The surface this binder covers is a mostly helical face of the target, a bacterial group II intron maturase-specific domain-containing protein. Isoleucines, tyrosines and tryptophan give it a hydrophobic stretch, with glutamates, arginines and the N-terminal loop alongside. The binder is a 64-residue minibinder that lays its first and third helices, and the loop leading into the third, against this face.

Target sequence: MTGSSLADLAREINPIVRGWIGYYGRFYPSELVKSLKRINHYLMRWAMQKYKRLRRRRMRAWDGLGKAARLYPGLFAHWKLVRP

Starting binder: MSLFELGFRVIKRLAKEKVKNGEMSPEEAREILEKYKEEAEKSDDPEPFRSMIFFLDALEEIFR

The predicted pose of the binder on its target:
């Protein structure tokens, strides 16, 4: 998986996620949060597949994603609700 | 643009990148995209929940 950065991915996903948050965030927050957590796992796997140094290093990929979310909490729209 | 259409465009781009990189066959990519489109077109369920679940399922298939 080459050719896109984490920021490019966020730019594409954020409109979809903002739509979900706007539609379900007021009345169905627990179901929404369960689904948004899946996105963080997929971002971890995306990073593992994109970067050779993270291949087969799941915990390192997860730690890196968590650090990115602490540094840039607004990068992905869902991170204000569920941070990795 | 609907949440389904936005999701389809993202899944399509991600699957195409996987095919370009040799990490997924064109047939696998086509199957994922057809399944997503077929399921989104069938349902009378609340569209945003279905679009969310199908989008996440498609991501799972792409990034197994």

All structures and binding effects here are computed, and would take experiments to confirm. Each variant is made from, and compared with, the best design so far, which I call the reference.

We begin with R13T/M52Y/F63P, which comes out far behind the starting design in the prediction. In the reference, binder R13 forms a salt bridge with target E12, M52 rests on target W20 and S35, and F63 lies against target W46. The variant cannot be placed reliably on the target, and with three separate contact sites altered, no single substitution can take the blame.

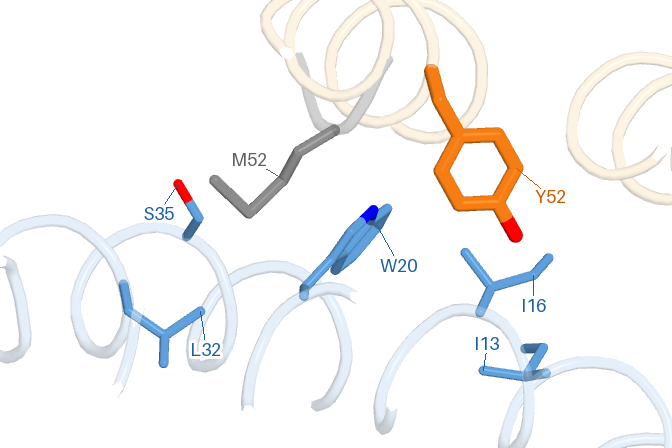
M52Y is overlaid on the reference pose, with the old side chain in gray, the new one in orange, and target I13, I16, W20, L32 and S35 in blue. Only one of the repeated predictions is pictured each time, with dashes for its possible hydrogen bonds; the text counts only contacts that most of the models share.

F63G is predicted to improve binding greatly, and becomes the reference. The ring contact with target W46 disappears, and the backbone of G63, at the end of the binder's third helix, hydrogen bonds to target Q49. Elsewhere, binder F49 picks up target E31 and binder L56 picks up target I39, while binder E60 leaves target Y42. My reading is that removing the ring lets the helix settle more favorably along the target.

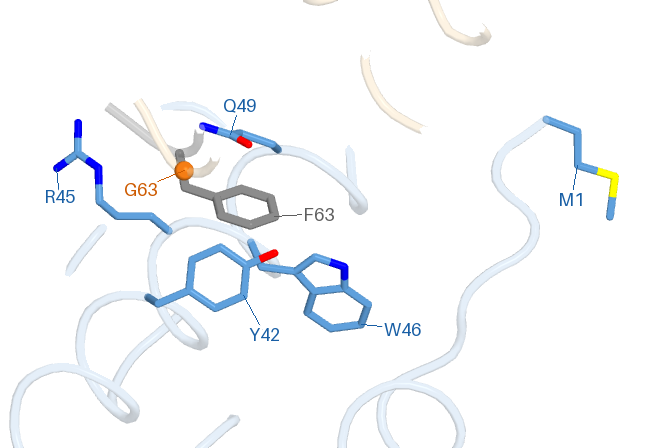
F63G is shown with target Y42, R45, W46 and Q49.

On this new background, R13E/L56W/I62V is predicted to be very damaging. No dependable bound arrangement emerges, so we have only the old contacts to reason from. Glutamate at binder position 13 would face target E12 with a like charge, and tryptophan may be too large for the space L56 fills among target W20, S35, R38 and I39. Binder I62 only grazes target Y42.

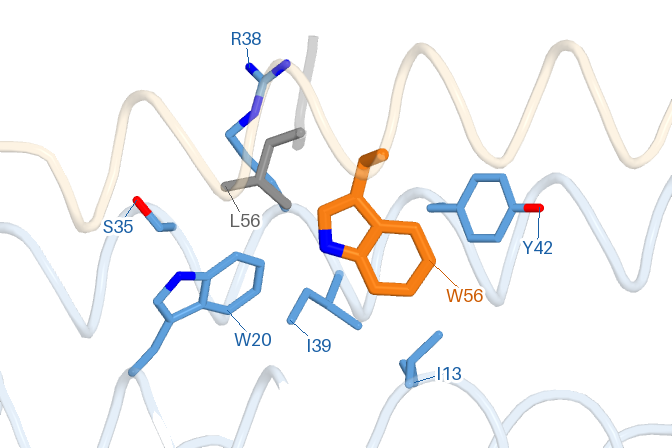
L56W is shown among target W20, S35, R38, I39 and Y42.

R13Y/P48T/F49M comes out ahead in the prediction, and all three substitutions are carried into the new reference. Binder Y13 gives up the salt bridge to target E12, but keeps the hydrogen bond to target S4 and lies against both residues. In the binder's loop, T48 makes no lasting contact where proline touched target Y23 and Y24, while M49 keeps target Y24 and E31 and adds Y28. Binder L3 also gains target W20 and Y23. A flexible methionine may suit the cluster of tyrosines better than a rigid ring, though the gain belongs to the three changes together.

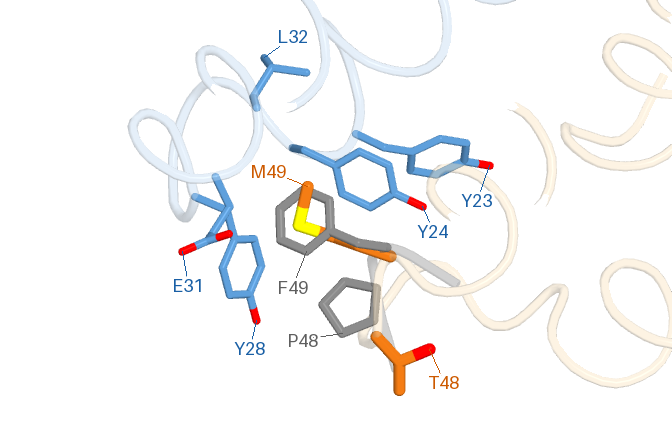
F49M and P48T are shown beside target Y23, Y24, Y28 and E31.

Putting the phenylalanine back with G63F is predicted to destabilize the complex strongly. The ring meets target Y42 and W46, and its backbone still hydrogen bonds to target R45, but the bond from this position to target Q49 is gone. The binder's first helix also loses contacts, from L14 to target Y42 and from E17 to the backbone of target S4. Glycine has now beaten phenylalanine in two backgrounds, which suggests that the ring's local packing comes at the expense of the wider fit.

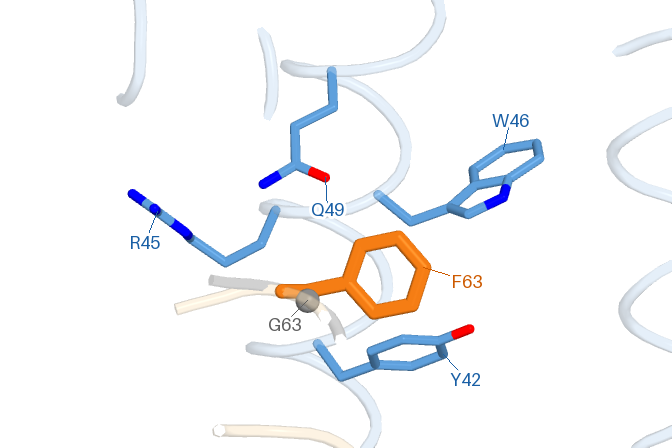
G63F is shown with target Y42, R45, W46 and Q49.

With M49K, the prediction is a large impairment of binding. The lysine forms a salt bridge with target E31 and stays on target Y24, adding a backbone hydrogen bond there, but it no longer reaches target Y28. Binder V10, L14 and E17 each lose a contact too. Presumably the ion pair does not repay the cost of bringing a charge into a partly aromatic site.

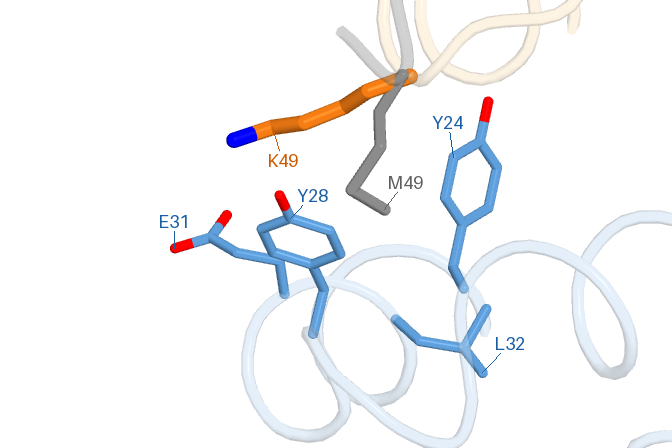
M49K is shown next to target Y24, Y28, E31 and L32.

Y13R/N21A/M52L falls far behind in the prediction. Binder R13 recovers the salt bridge with target E12 but lacks the tyrosine's contacts with target S4. A21 loses the asparagine's faint touch on target M1 and T2, and L52 holds target W20 and S35 while letting go of Y24. This variant alone cannot tell us which loss matters.

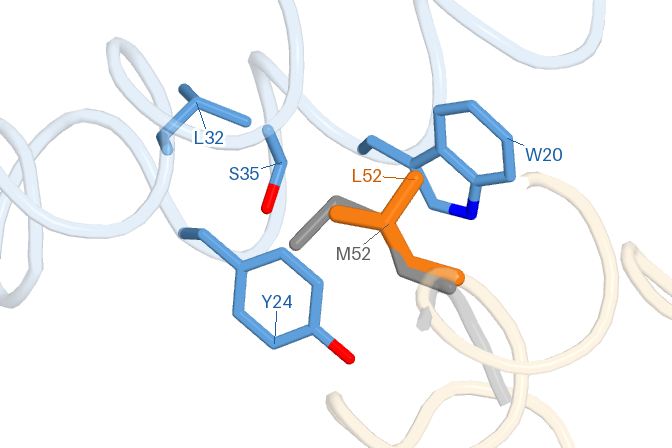
M52L, from the triple variant, is shown with target W20, Y24, L32 and S35.

M52L by itself is predicted to be severely damaging, so it could account for the previous result. Here leucine touches the same target residues as methionine, W20, Y24 and S35, and the local contacts do not explain the drop. The losses are elsewhere: binder P46 leaves target Y23, M49 leaves target Y28, and E17 loses its bond to target S4. The branched side chain may seat the binder a little differently.

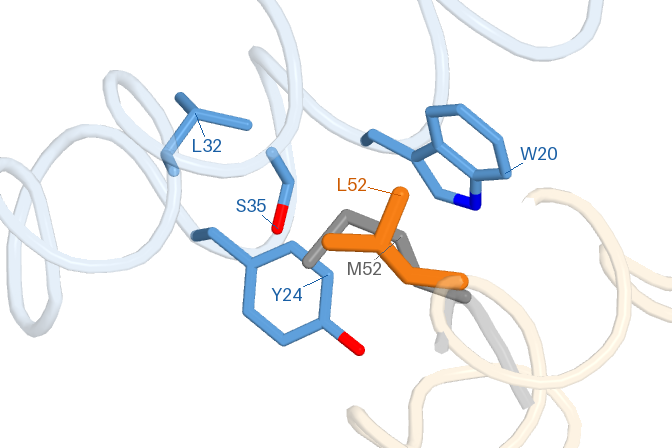
The single substitution M52L is shown against target W20, Y24, L32 and S35.

G7A adds one methyl group to the binder's first helix and is predicted to impair binding greatly. Both glycine and alanine only brush target I16. Nearby, however, binder L3 loses target W20 and Y23, and binder L6 loses target P15, even as the loop gains contacts with target Y23 and Y24. I suspect that the helix needs the room glycine leaves in order to lie properly.

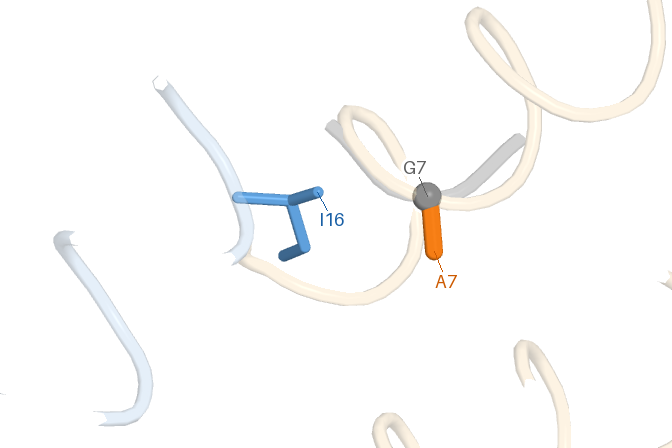
G7A is shown opposite target I16.

L6M/Y13R/T48P comes out behind in the prediction, though by less than G7A. Binder M6 keeps the leucine's contacts with target P15 and I16. The two reversions restore a salt bridge from R13 to target E12 and a backbone hydrogen bond from P48 to target Y24, but binder L3 slips off target W20 and Y23, and V10 trades target I13 for E12. The polar gains apparently do not make up for the lost hydrophobic packing.

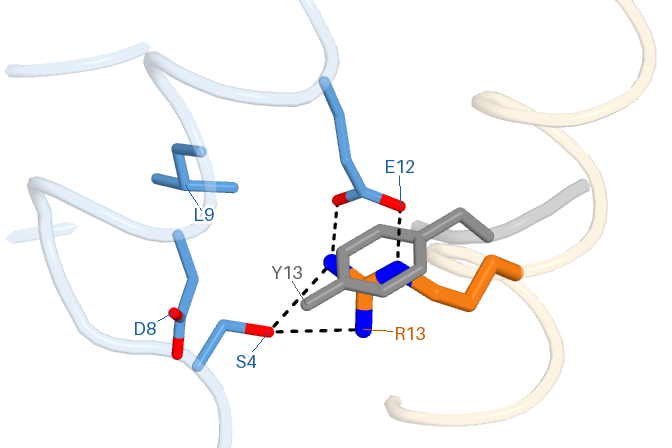
Y13R is shown with target S4, D8, L9 and E12.

For L14F/M49I/I53L, the prediction is a strongly destabilized complex, with no trustworthy placement of the binder. In the reference, L14 sits on target Y42, M49 spans target Y24, Y28 and E31, and I53 lightly touches target S35 and R38. All three replacements remain hydrophobic, which points to size or shape as the trouble, without telling us where.

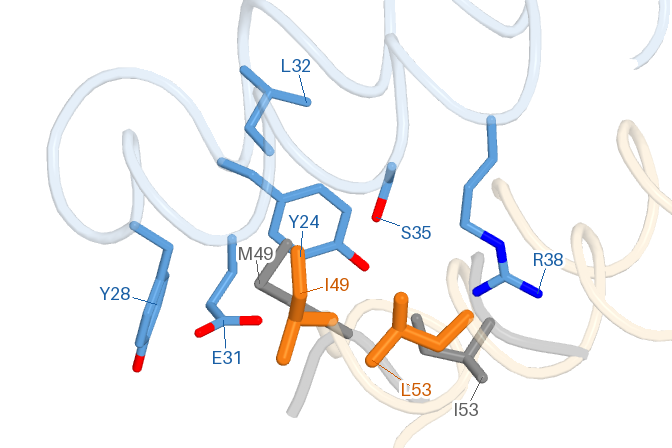
M49I and I53L are shown with target Y24, Y28, E31, S35 and R38.

L14M/I53P/E60K is predicted to be highly damaging. The bound geometry is too uncertain to read, but there are two plausible causes. Proline at position 53 removes a backbone hydrogen bond within the binder's third helix, and K60 puts a positive charge where glutamate paired with target R38. The effect of methionine at position 14, beside target Y42, cannot be separated from these.

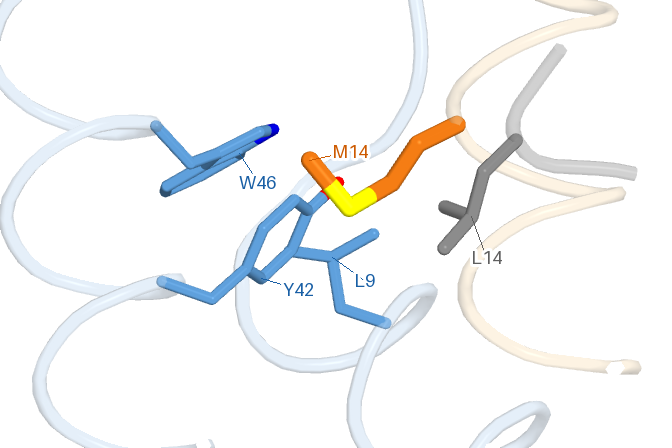
L14M is overlaid on the reference pose near target L9, Y42 and W46.

L6M alone is predicted to be tolerated, finishing about level, and the reference stays as it is. Methionine covers target P15 and I16 just as leucine does. This suggests that the setback of L6M/Y13R/T48P came from one or both reversions. Binder L3 loses target G19 and W20 here, and binder E17 loses its bond to target S4, so those losses need not be costly in themselves.

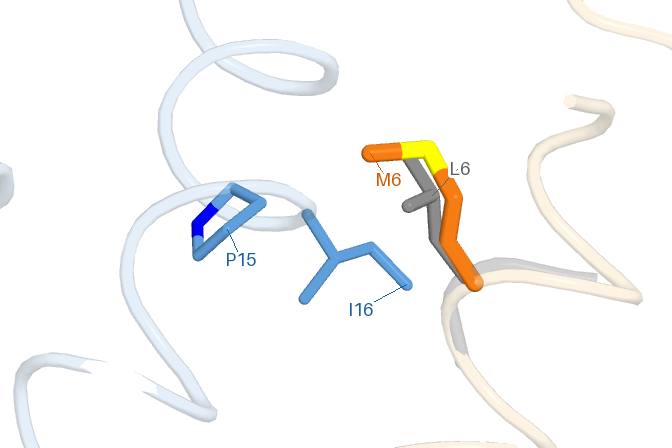
L6M is shown against target P15 and I16.

D57E likewise leaves predicted binding about unchanged, and is not carried forward. The aspartate forms a salt bridge with target R38, whereas the longer glutamate makes only glancing contact. Binder E60 still pairs with that arginine, and binder P46 gains a backbone hydrogen bond to target Y24, either of which may cushion the change.

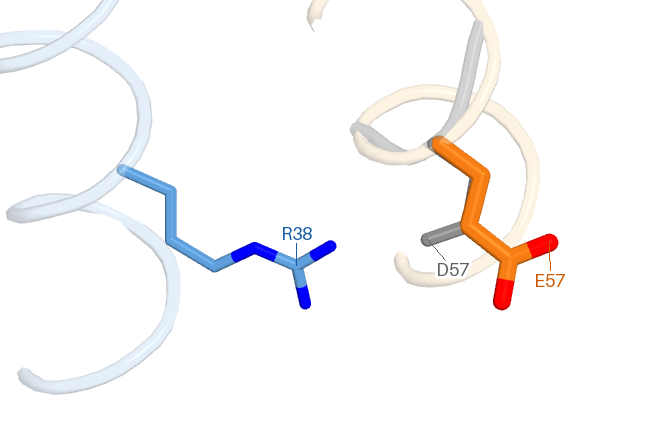
D57E is shown beside target R38.

L3F/K18P/P46A lands far behind in the prediction and yields no well-defined complex. Each substitution alters a contact: L3 lies over target G19, W20 and Y23, K18 hydrogen bonds to target Q49, and P46 leans on target Y23. Proline at position 18 cannot make the lysine's side-chain bond and may also distort the first helix, although the other two changes could contribute.

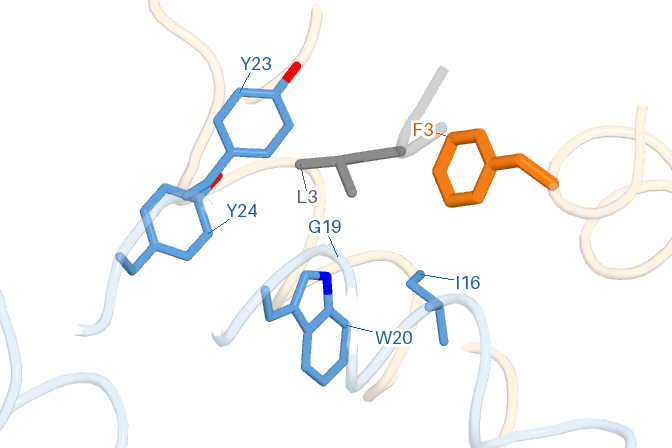
L3F is overlaid on the reference pose with target I16, G19, W20, Y23 and Y24.

The single substitution L14K is predicted to impair binding severely. Leucine here rests against the ring of target Y42, and with lysine the binder has no convincing position on the target. The likely cost is that of burying a charge in a hydrophobic contact.

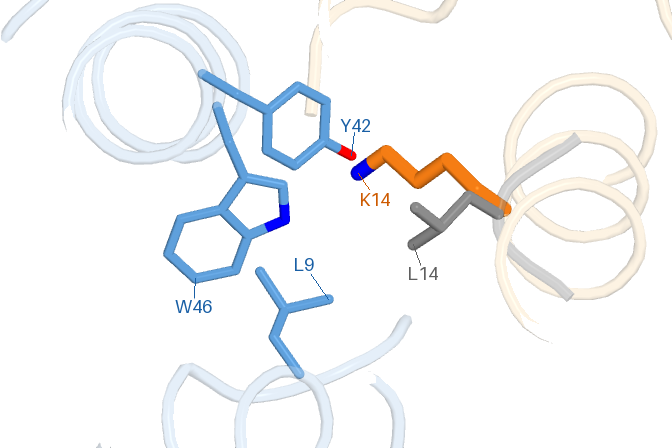
L14K is overlaid on the reference pose among target L9, Y42 and W46.

L59V is predicted to destabilize the complex greatly. Binder L59 reaches from the third helix to target I39 and Y42, while the variant gives no reliable structure to compare. Valine is shorter and branches close to the backbone, so it may both fall short of that surface and sit less comfortably in a helix.

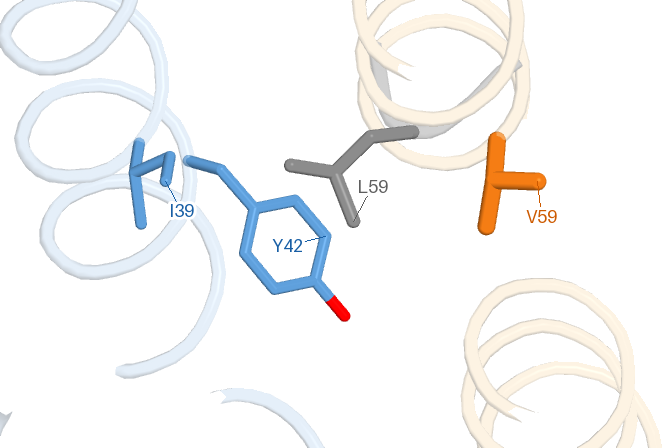
L59V is overlaid on the reference pose beside target I39 and Y42.

A large loss of binding is also predicted for L6V/I53Q/L56D, whose arrangement on the target remains unresolved. V6 shortens the side chain that covers target P15 and I16, and Q53 makes a marginal contact polar. D56 puts a carboxylate where leucine fits against target W20, S35 and R38. Even with that arginine nearby, stripping water from an aspartate is probably expensive, but its share of the loss is not isolated.

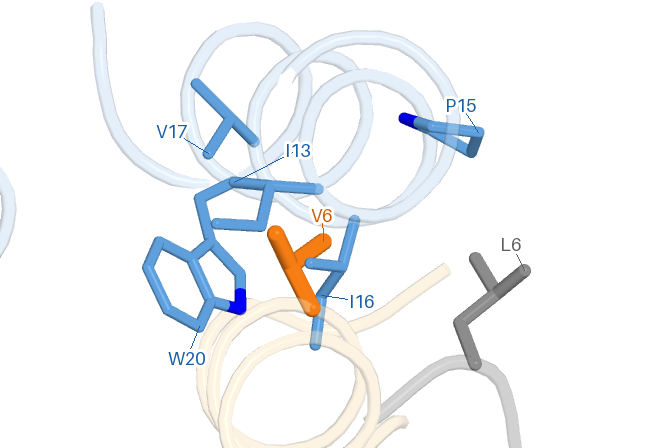
L6V is overlaid on the reference pose with target I13, P15, I16 and W20.

P46W/M49W/L59F comes out far behind in the prediction. Binder W46 fails to hold target Y23 as proline did, and W49 keeps target Y24 and E31 but misses Y28. F59 retains target I39 and Y42, although binder L14 loses its own contact with that tyrosine. The larger rings find no new partners, and may instead crowd the interface.

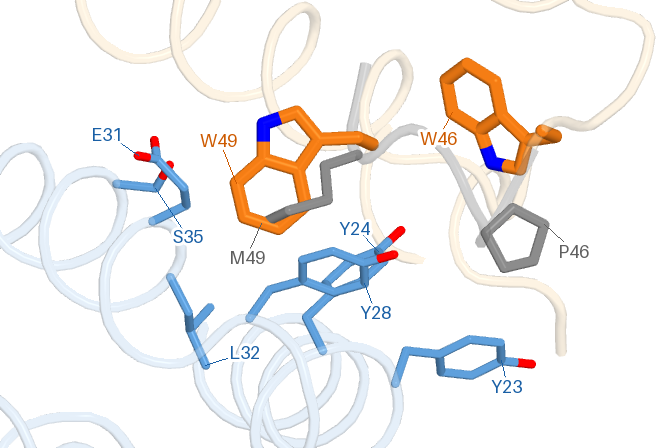
M49W and P46W are shown with target Y23, Y24, Y28 and E31.

The best design overall is therefore the starting binder with R13Y/P48T/F49M/F63G. It is predicted to bind far better than the start, and its interface is modelled with confidence.

Final binder: MSLFELGFRVIKYLAKEKVKNGEMSPEEAREILEKYKEEAEKSDDPETMRSMIFFLDALEEIGR

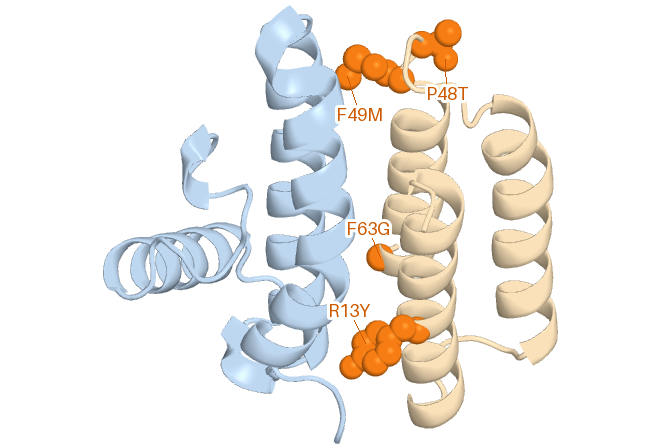
The whole final complex is shown with the target in pale blue, the binder in pale orange, and the side chains that differ from the start as orange spheres.

The predictions favor a binder that covers this target's hydrophobic face with medium-sized nonpolar side chains. On the third helix, binder M52, F55 and L56 gather around target W20, and L59 meets target I39 and Y42. On the first, binder L3, L6 and V10 follow the target helix from I13 to Y23, and L14 joins in on target Y42. Single substitutions favor methionine over leucine at binder position 52, leucine over valine at 59 and leucine over lysine at 14, while position 6 accepts leucine or methionine. Glycine is preferred to alanine at 7 and to phenylalanine at 63, where the backbone hydrogen bonds to target R45 and Q49.

Around that core, the predictions favor binder M49 against target Y24 and Y28, together with Y13 and T48, whose separate contributions are unknown. Binder D57 and E60 supply negative charge beside target R38, with glutamate tolerated at 57. The things to avoid are lysine at the binder's hydrophobic contacts, even when it gains a salt bridge, and added bulk at its two interface glycines. Prolines within the helices and larger aromatics at already filled sites also look unfavorable, though that evidence comes only from combined substitutions.